# Fitting a helical minibinder to the glycine–tRNA ligase alpha subunit

This site mixes greasy and charged chemistry. Its helices present aromatic and aliphatic side chains among arginines, lysines and glutamates, with a loop bearing a phenylalanine at one end. A binder has to cover the nonpolar surface without stranding those charges away from water. The target comes from the alpha subunit of glycine–tRNA ligase of Enterobacterales, and the binder has 90 residues. All structures and binding effects here are computed predictions, and nothing is measured.

Target sequence: MDFLFTCFEQYEKEAQQLLALENPLPLPAYERILKAAHSFNLLDARKAISVTERQRYILRIRTLTKAVAEAYYASREALGFPMCNKDK

Starting binder: DEELEKELKKAGRRLIRLMIDLGMDALEAFIDSDEEEESDEEIFERLFNELFNKFVKESGVKNKKILKYLKSIVKFIFSMMFKVAILLKN

The starting binder engages through its first and third helices. In the first, Ile16, Ile20 and Met24 offer nonpolar surface, while Arg13 and Glu28 pair with target Glu77 and Arg62. The third lays a hydrophobic stripe from Tyr69 to Leu88 along the target. Each mutant is made from, and compared with, the running best, initially this design.

## 1. K83Y

Per the model, K83Y probably leaves recognition of the target intact. Binder Lys83, in the third helix, only grazes target Tyr30 and Leu34, and the tyrosine grazes just Tyr30. The ring apparently finds little to cover. Salt bridges appear from binder Asp21 and Asp25 to target Lys66 and Arg62, without net benefit, and the starting design stays.

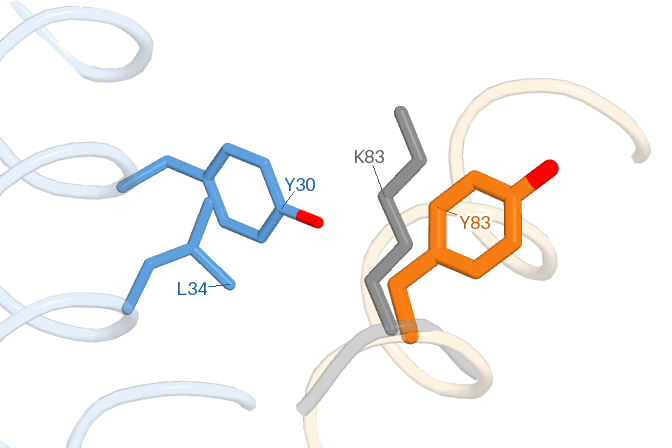
K83Y near target Tyr30 and Leu34, with the old side chain gray, the new one orange and target residues blue. Throughout, dashed lines are the polar contacts of just the one model drawn; the discussion ignores those that don't recur across predictions.

## 2. E5L+K9E+I16V+L88K

Seemingly, the E5L+K9E+I16V+L88K variant's predicted affinity is lower than that of the running best. In the binder's first helix, Leu5 adds target Asn85 to its Cys84 contact, Glu9 brings a like charge near target Glu77, and Val16 still meets target Tyr73. In the third, Lys88 keeps target Phe40 and Ile61 but loses Ile58 and a backbone hydrogen bond to Arg54. Charge in that greasy patch may be costly, but no change is isolated, and all are dropped.

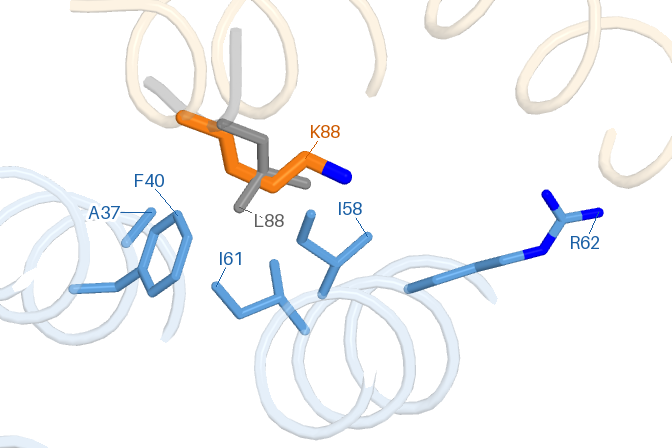
L88K among target Ala37, Phe40, Ile58, Ile61 and Arg62.

## 3. K89R

Note re K89R: expected to leave affinity as is. Near the end of the binder's third helix, lysine and arginine alike merely brush target Arg54. The charge is conserved and the guanidinium finds no new partner, so Lys89 is retained.

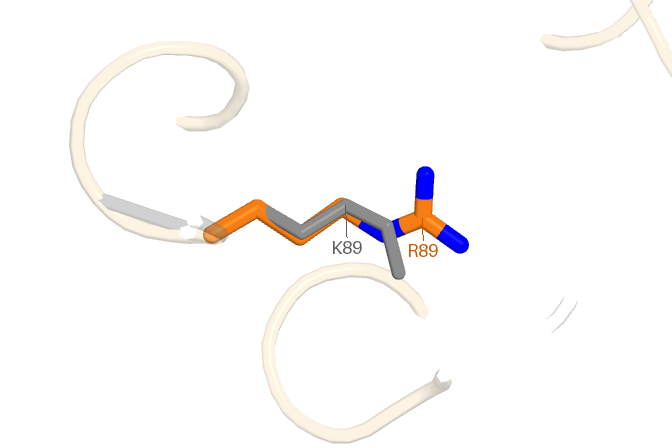
K89R, with no target residue close enough to be drawn.

## 4. D1S

In the D1S variant, modelled recognition of the target is improved over the running best. Neither aspartate nor serine at the binder's N-terminus makes a lasting target contact, and the salt bridge from binder Glu28 to target Arg62 actually disappears. The contacts do not explain the gain. D1S is carried forward as the running best.

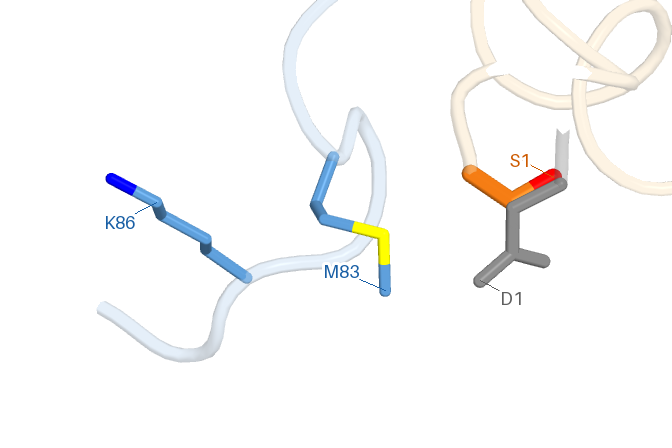
D1S with target Met83 and Lys86.

## 5. E5L

Per the model, E5L probably leaves recognition unchanged. In the running best, binder Glu5 rests against Gly80 of the target loop, and leucine extends that contact to Phe81. Binder Glu28 also regains its bridge to target Arg62. Leucine suits an aromatic neighbor, yet these additions yield no clear advantage, and the change is not kept.

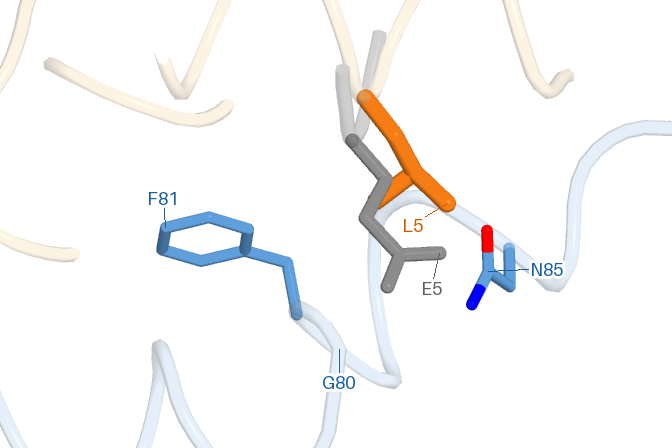
E5L beside target Gly80, Phe81 and Asn85.

## 6. I16V+R17K+S79D+N90F

The I16V+R17K+S79D+N90F variant's computed affinity seems lower than that of the running best. Shortening binder Ile16 preserves contact with target Tyr73 but gives up Glu70. Binder position 17 stays out of contact, Asp79 skims target Tyr30 as serine does, and terminal Phe90 gains a backbone hydrogen bond to target Asn41. I16V has now appeared in two weaker mutants, which makes it suspect without establishing a cause. The set is discarded.

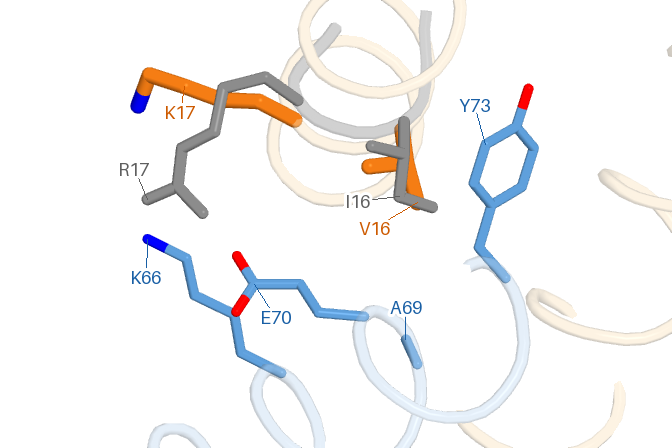
I16V and R17K with target Lys66, Ala69, Glu70 and Tyr73.

## 7. V84W

Note re V84W: predicted to weaken affinity greatly. Binder Val84, in the third helix, nestles against target Tyr30 and Ile33. Tryptophan instead reaches Ile61 and Arg62 and hydrogen-bonds to Thr65. Along the same helix, binder Ile77, Met80 and Leu87 lose target Tyr73, Tyr72 and Leu34, respectively. The indole is probably too large for valine's place and disturbs the seating of the whole helix. Val84 stays.

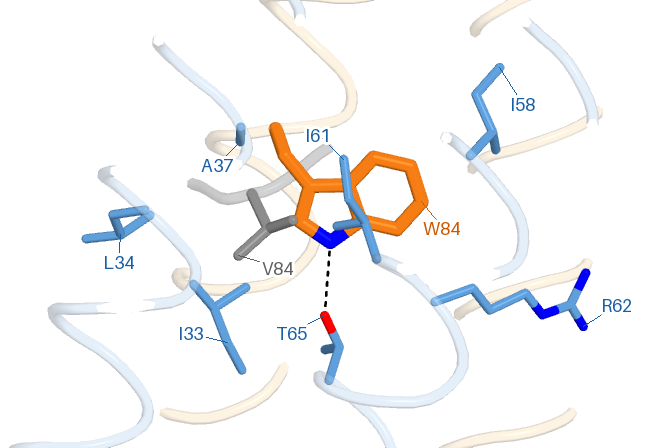
V84W with target Ile33, Leu34, Ala37, Ile61, Arg62 and Thr65.

## 8. M80I

In the M80I variant, predicted recognition is poorer than in the running best. Binder Met80 reaches from the third helix to target Tyr30, Val68 and Tyr72, and makes a backbone hydrogen bond to Tyr30. Isoleucine retains only the nonpolar contact with Tyr30. A long, flexible chain likely fits between these rings better than a shorter, branched one. New contacts near the binder's N-terminus do not compensate, and methionine is kept.

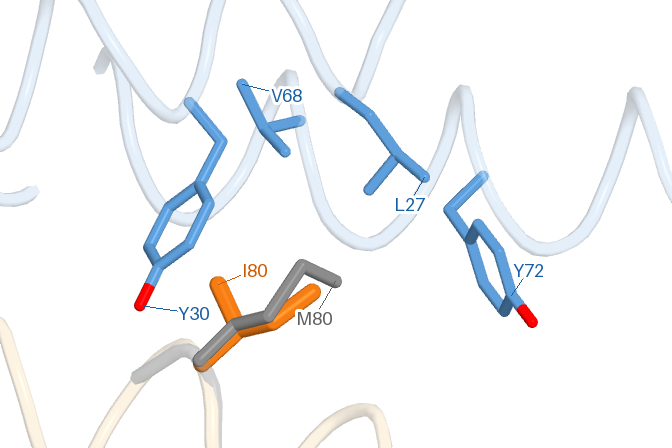
M80I among target Leu27, Tyr30, Val68 and Tyr72.

## 9. R17K

Per the model, R17K probably leaves recognition intact. Neither basic side chain at this position in the binder's first helix engages the target steadily, although binder Tyr69 gains a hydrogen bond to the backbone of target Phe81. This result makes R17K an unlikely sole cause of the loss in mutant 6. Arg17 remains.

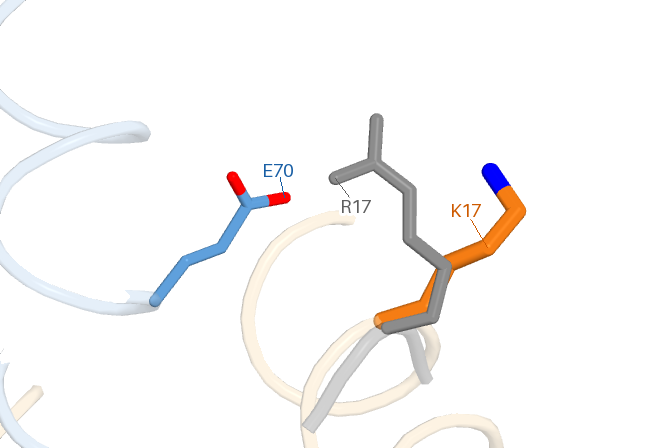
R17K near target Glu70.

## 10. N90E

Seemingly, the N90E variant's modelled affinity falls below that of the running best. The binder's terminal Asn90 lightly touches target Arg54, whereas glutamate makes a backbone hydrogen bond to Asn41. Phe90 makes the same bond in mutant 6, so both replacements belong to weaker mutants despite their different chemistry. The contacts give no clear reason, and Asn90 is retained.

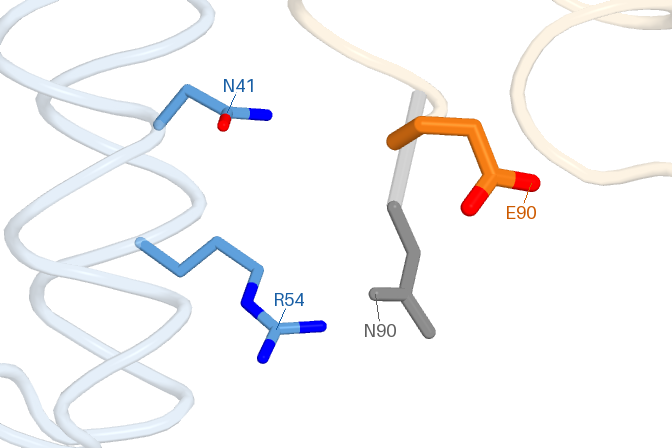
N90E with target Asn41 and Arg54.

## 11. E5L+E28D+E36D+I73L

Note re E5L+E28D+E36D+I73L: predicted to improve affinity. Binder Leu5 again meets target Gly80 and Phe81. Asp28 lies against target Arg62 and forms a salt bridge, where Glu28 has only a glancing contact. Binder position 36, in a loop, remains uninvolved. Binder Leu73 adds target Tyr72 to isoleucine's contacts with Tyr73 and Phe81, and binder Arg13 gains a backbone hydrogen bond to target Tyr73.

Fuller aromatic coverage and a better placed carboxylate are plausible contributors. E5L alone is neutral, and the other changes are not separated. All four enter the running best.

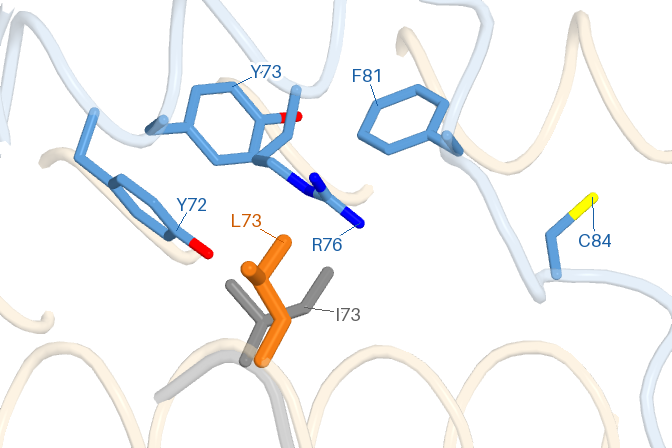
I73L among target Tyr72, Tyr73, Arg76, Phe81 and Cys84.

## 12. M24L

In the M24L variant, computed recognition is about equal to that of the running best. Binder Met24, in the first helix, lies along target Arg62, and leucine also reaches Lys66. Either can presumably cover the aliphatic stems of such basic residues. Elsewhere, binder Tyr69 loses target Pro82 and Cys84, and binder Met81 loses target Ala69. Met24 stays.

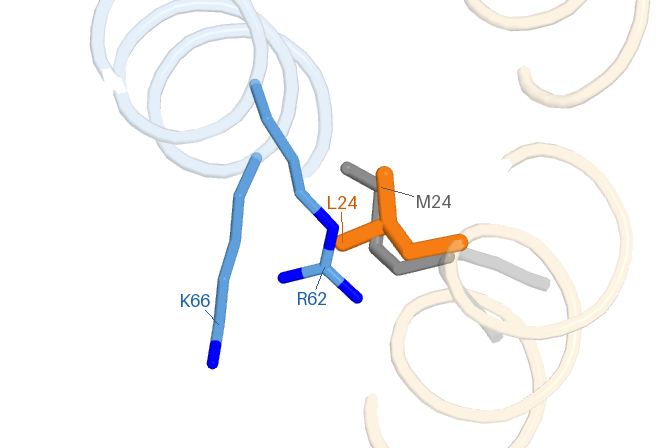
M24L beside target Arg62 and Lys66.

## 13. L87V

Per the model, L87V probably impairs recognition. Binder Leu87 covers target Leu34 and Ala37 and makes a backbone hydrogen bond to Asn41. Valine keeps Ala37 and picks up His38, but loses the other partners. Neighboring binder Leu88 also lets go of target Arg54 and Ile58. Leucine's reach appears to seat this end of the third helix, so it is retained.

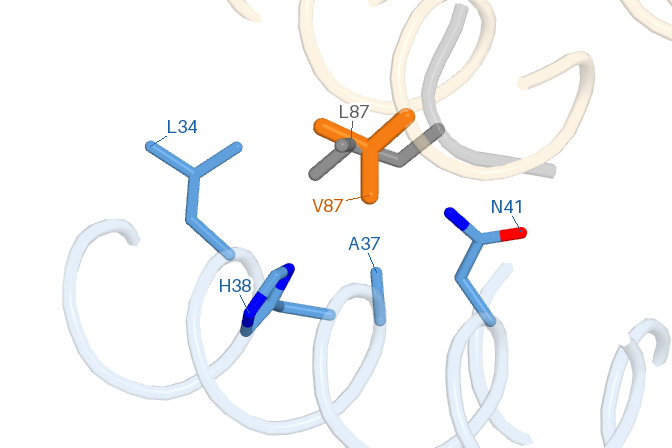
L87V with target Leu34, Ala37, His38 and Asn41.

## 14. I77L

The I77L variant's predicted affinity appears lower than that of the running best. Binder Ile77, in the third helix, fits against target Ala69, Tyr72 and Tyr73. Leucine loses Tyr73, and binder Met81 loses target Ala69. Since the two isomers have the same size, the position of the branch probably matters here. The change is dropped.

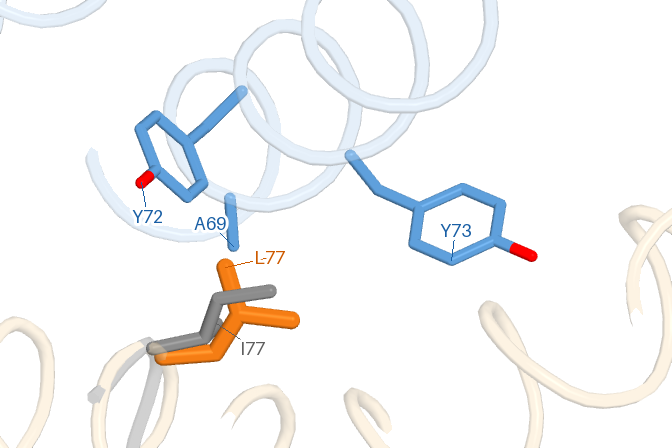
I77L against target Ala69, Tyr72 and Tyr73.

## 15. K65H

Note re K65H: expected to leave affinity about where it is. Binder Lys65, early in the third helix, only skims target Asp87, and histidine makes no lasting contact. Binder Arg13 also loses its backbone hydrogen bond to target Tyr73. The loose charge pairing with Asp87 seems dispensable, and the running best stands.

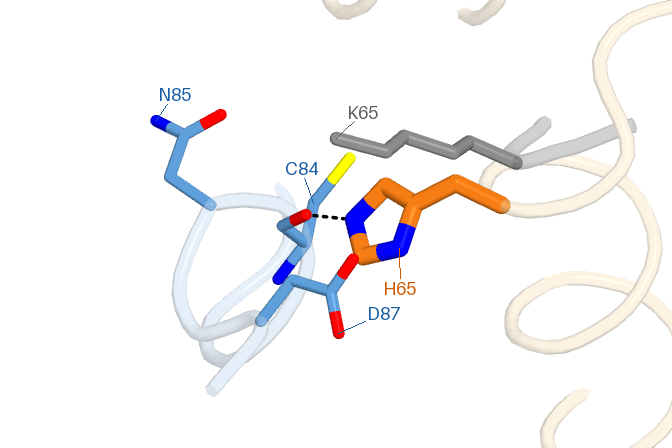
K65H near target Cys84, Asn85 and Asp87.

## 16. L88A

In the L88A variant, modelled recognition matches that of the running best. Binder Leu88 contacts target Phe40, Ile58 and Ile61, with a backbone hydrogen bond to Arg54, while alanine keeps only Phe40. A new salt bridge from binder Asp32 to target Arg54 may offset the loss, or the leucine may matter less than its contacts suggest. If L88K contributes to the loss in mutant 2, charge is a likelier reason than missing leucine contacts. Leu88 stays.

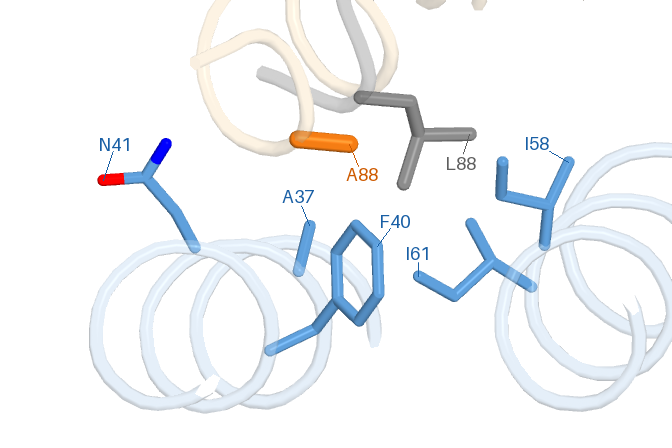
L88A with target Ala37, Phe40, Asn41, Ile58 and Ile61.

## 17. K65R

Per the model, K65R probably has little effect on recognition. Arginine preserves the charge of binder Lys65 but, like histidine, loses the faint contact with target Asp87. The backbone hydrogen bond from binder Arg13 to target Tyr73 again disappears. Position 65 looks peripheral, and lysine is kept.

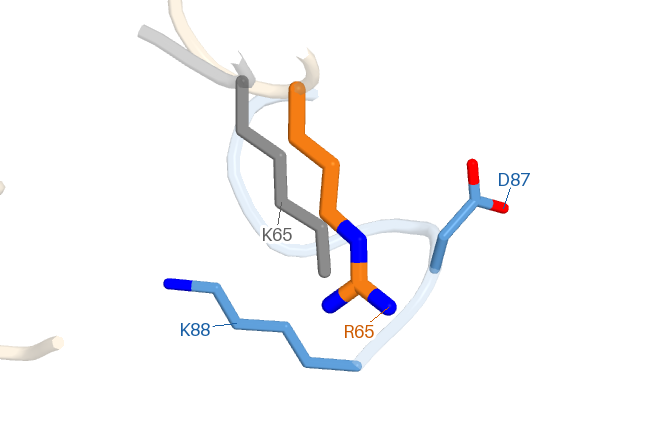
K65R near target Asp87 and Lys88.

## 18. L22R

Seemingly, the L22R variant's predicted affinity is higher than that of the running best. Neither residue at this position in the binder's first helix holds a target contact, and binder Lys9 loses target Phe81. An effect on the binder's own fold or surface charge is conceivable, but the interface offers no explanation. L22R is carried forward.

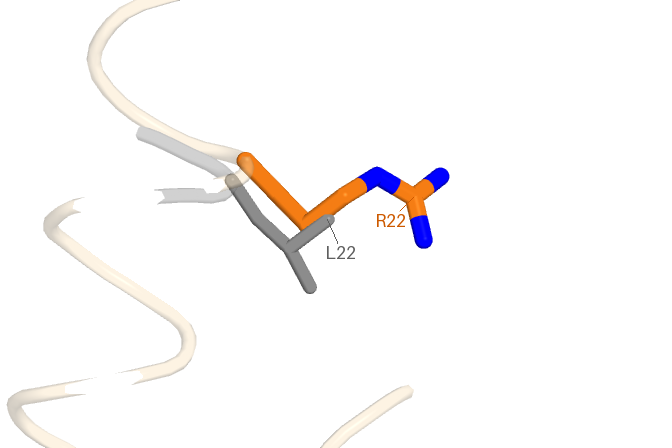
L22R, with no target residue close enough to be drawn.

## The resulting design and what the target asks for

The overall best carries D1S+E5L+L22R+E28D+E36D+I73L. It is predicted to bind far better than the starting design, with a confidently modelled interface.

Final binder: SEELLKELKKAGRRLIRLMIDRGMDALDAFIDSDEDEESDEEIFERLFNELFNKFVKESGVKNKKILKYLKSLVKFIFSMMFKVAILLKN

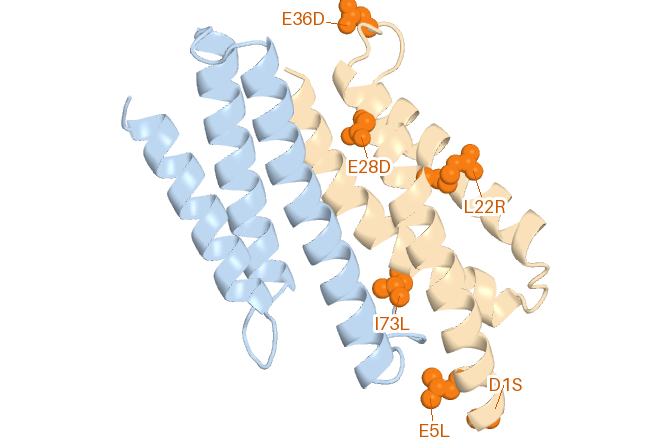
The whole final complex, with the target pale blue, the binder pale orange and side chains that differ from the start as orange spheres.

The predictions favor a closely fitted nonpolar stripe on the binder's third helix. It needs branched Ile77 against target Ala69, Tyr72 and Tyr73, long and flexible Met80 between target Tyr30 and Tyr72, compact Val84 against target Tyr30 and Ile33, and Leu87 reaching target Leu34 and Ala37.

Around that core, the favored design surrounds target Phe81 with binder Leu5, Leu8, Tyr69 and Leu73. It pairs binder Arg13 with target Glu77, and binder Asp25 and Asp28 with target Arg62, though these pairings are not tested separately. Ser1 and Arg22 help in the models for reasons the contacts leave open. Binder positions 17, 24, 65, 83 and 89 tolerate the replacements tried, and position 88 accepts alanine.

The predictions argue most strongly against tryptophan at binder position 84, and also against reshaping or shortening the side chains at 77, 80 and 87 or placing glutamate at 90. Valine at 16 and lysine at 88 warrant caution, although both appear only in combinations. Within the core, the models favor a particular side-chain shape over hydrophobicity alone.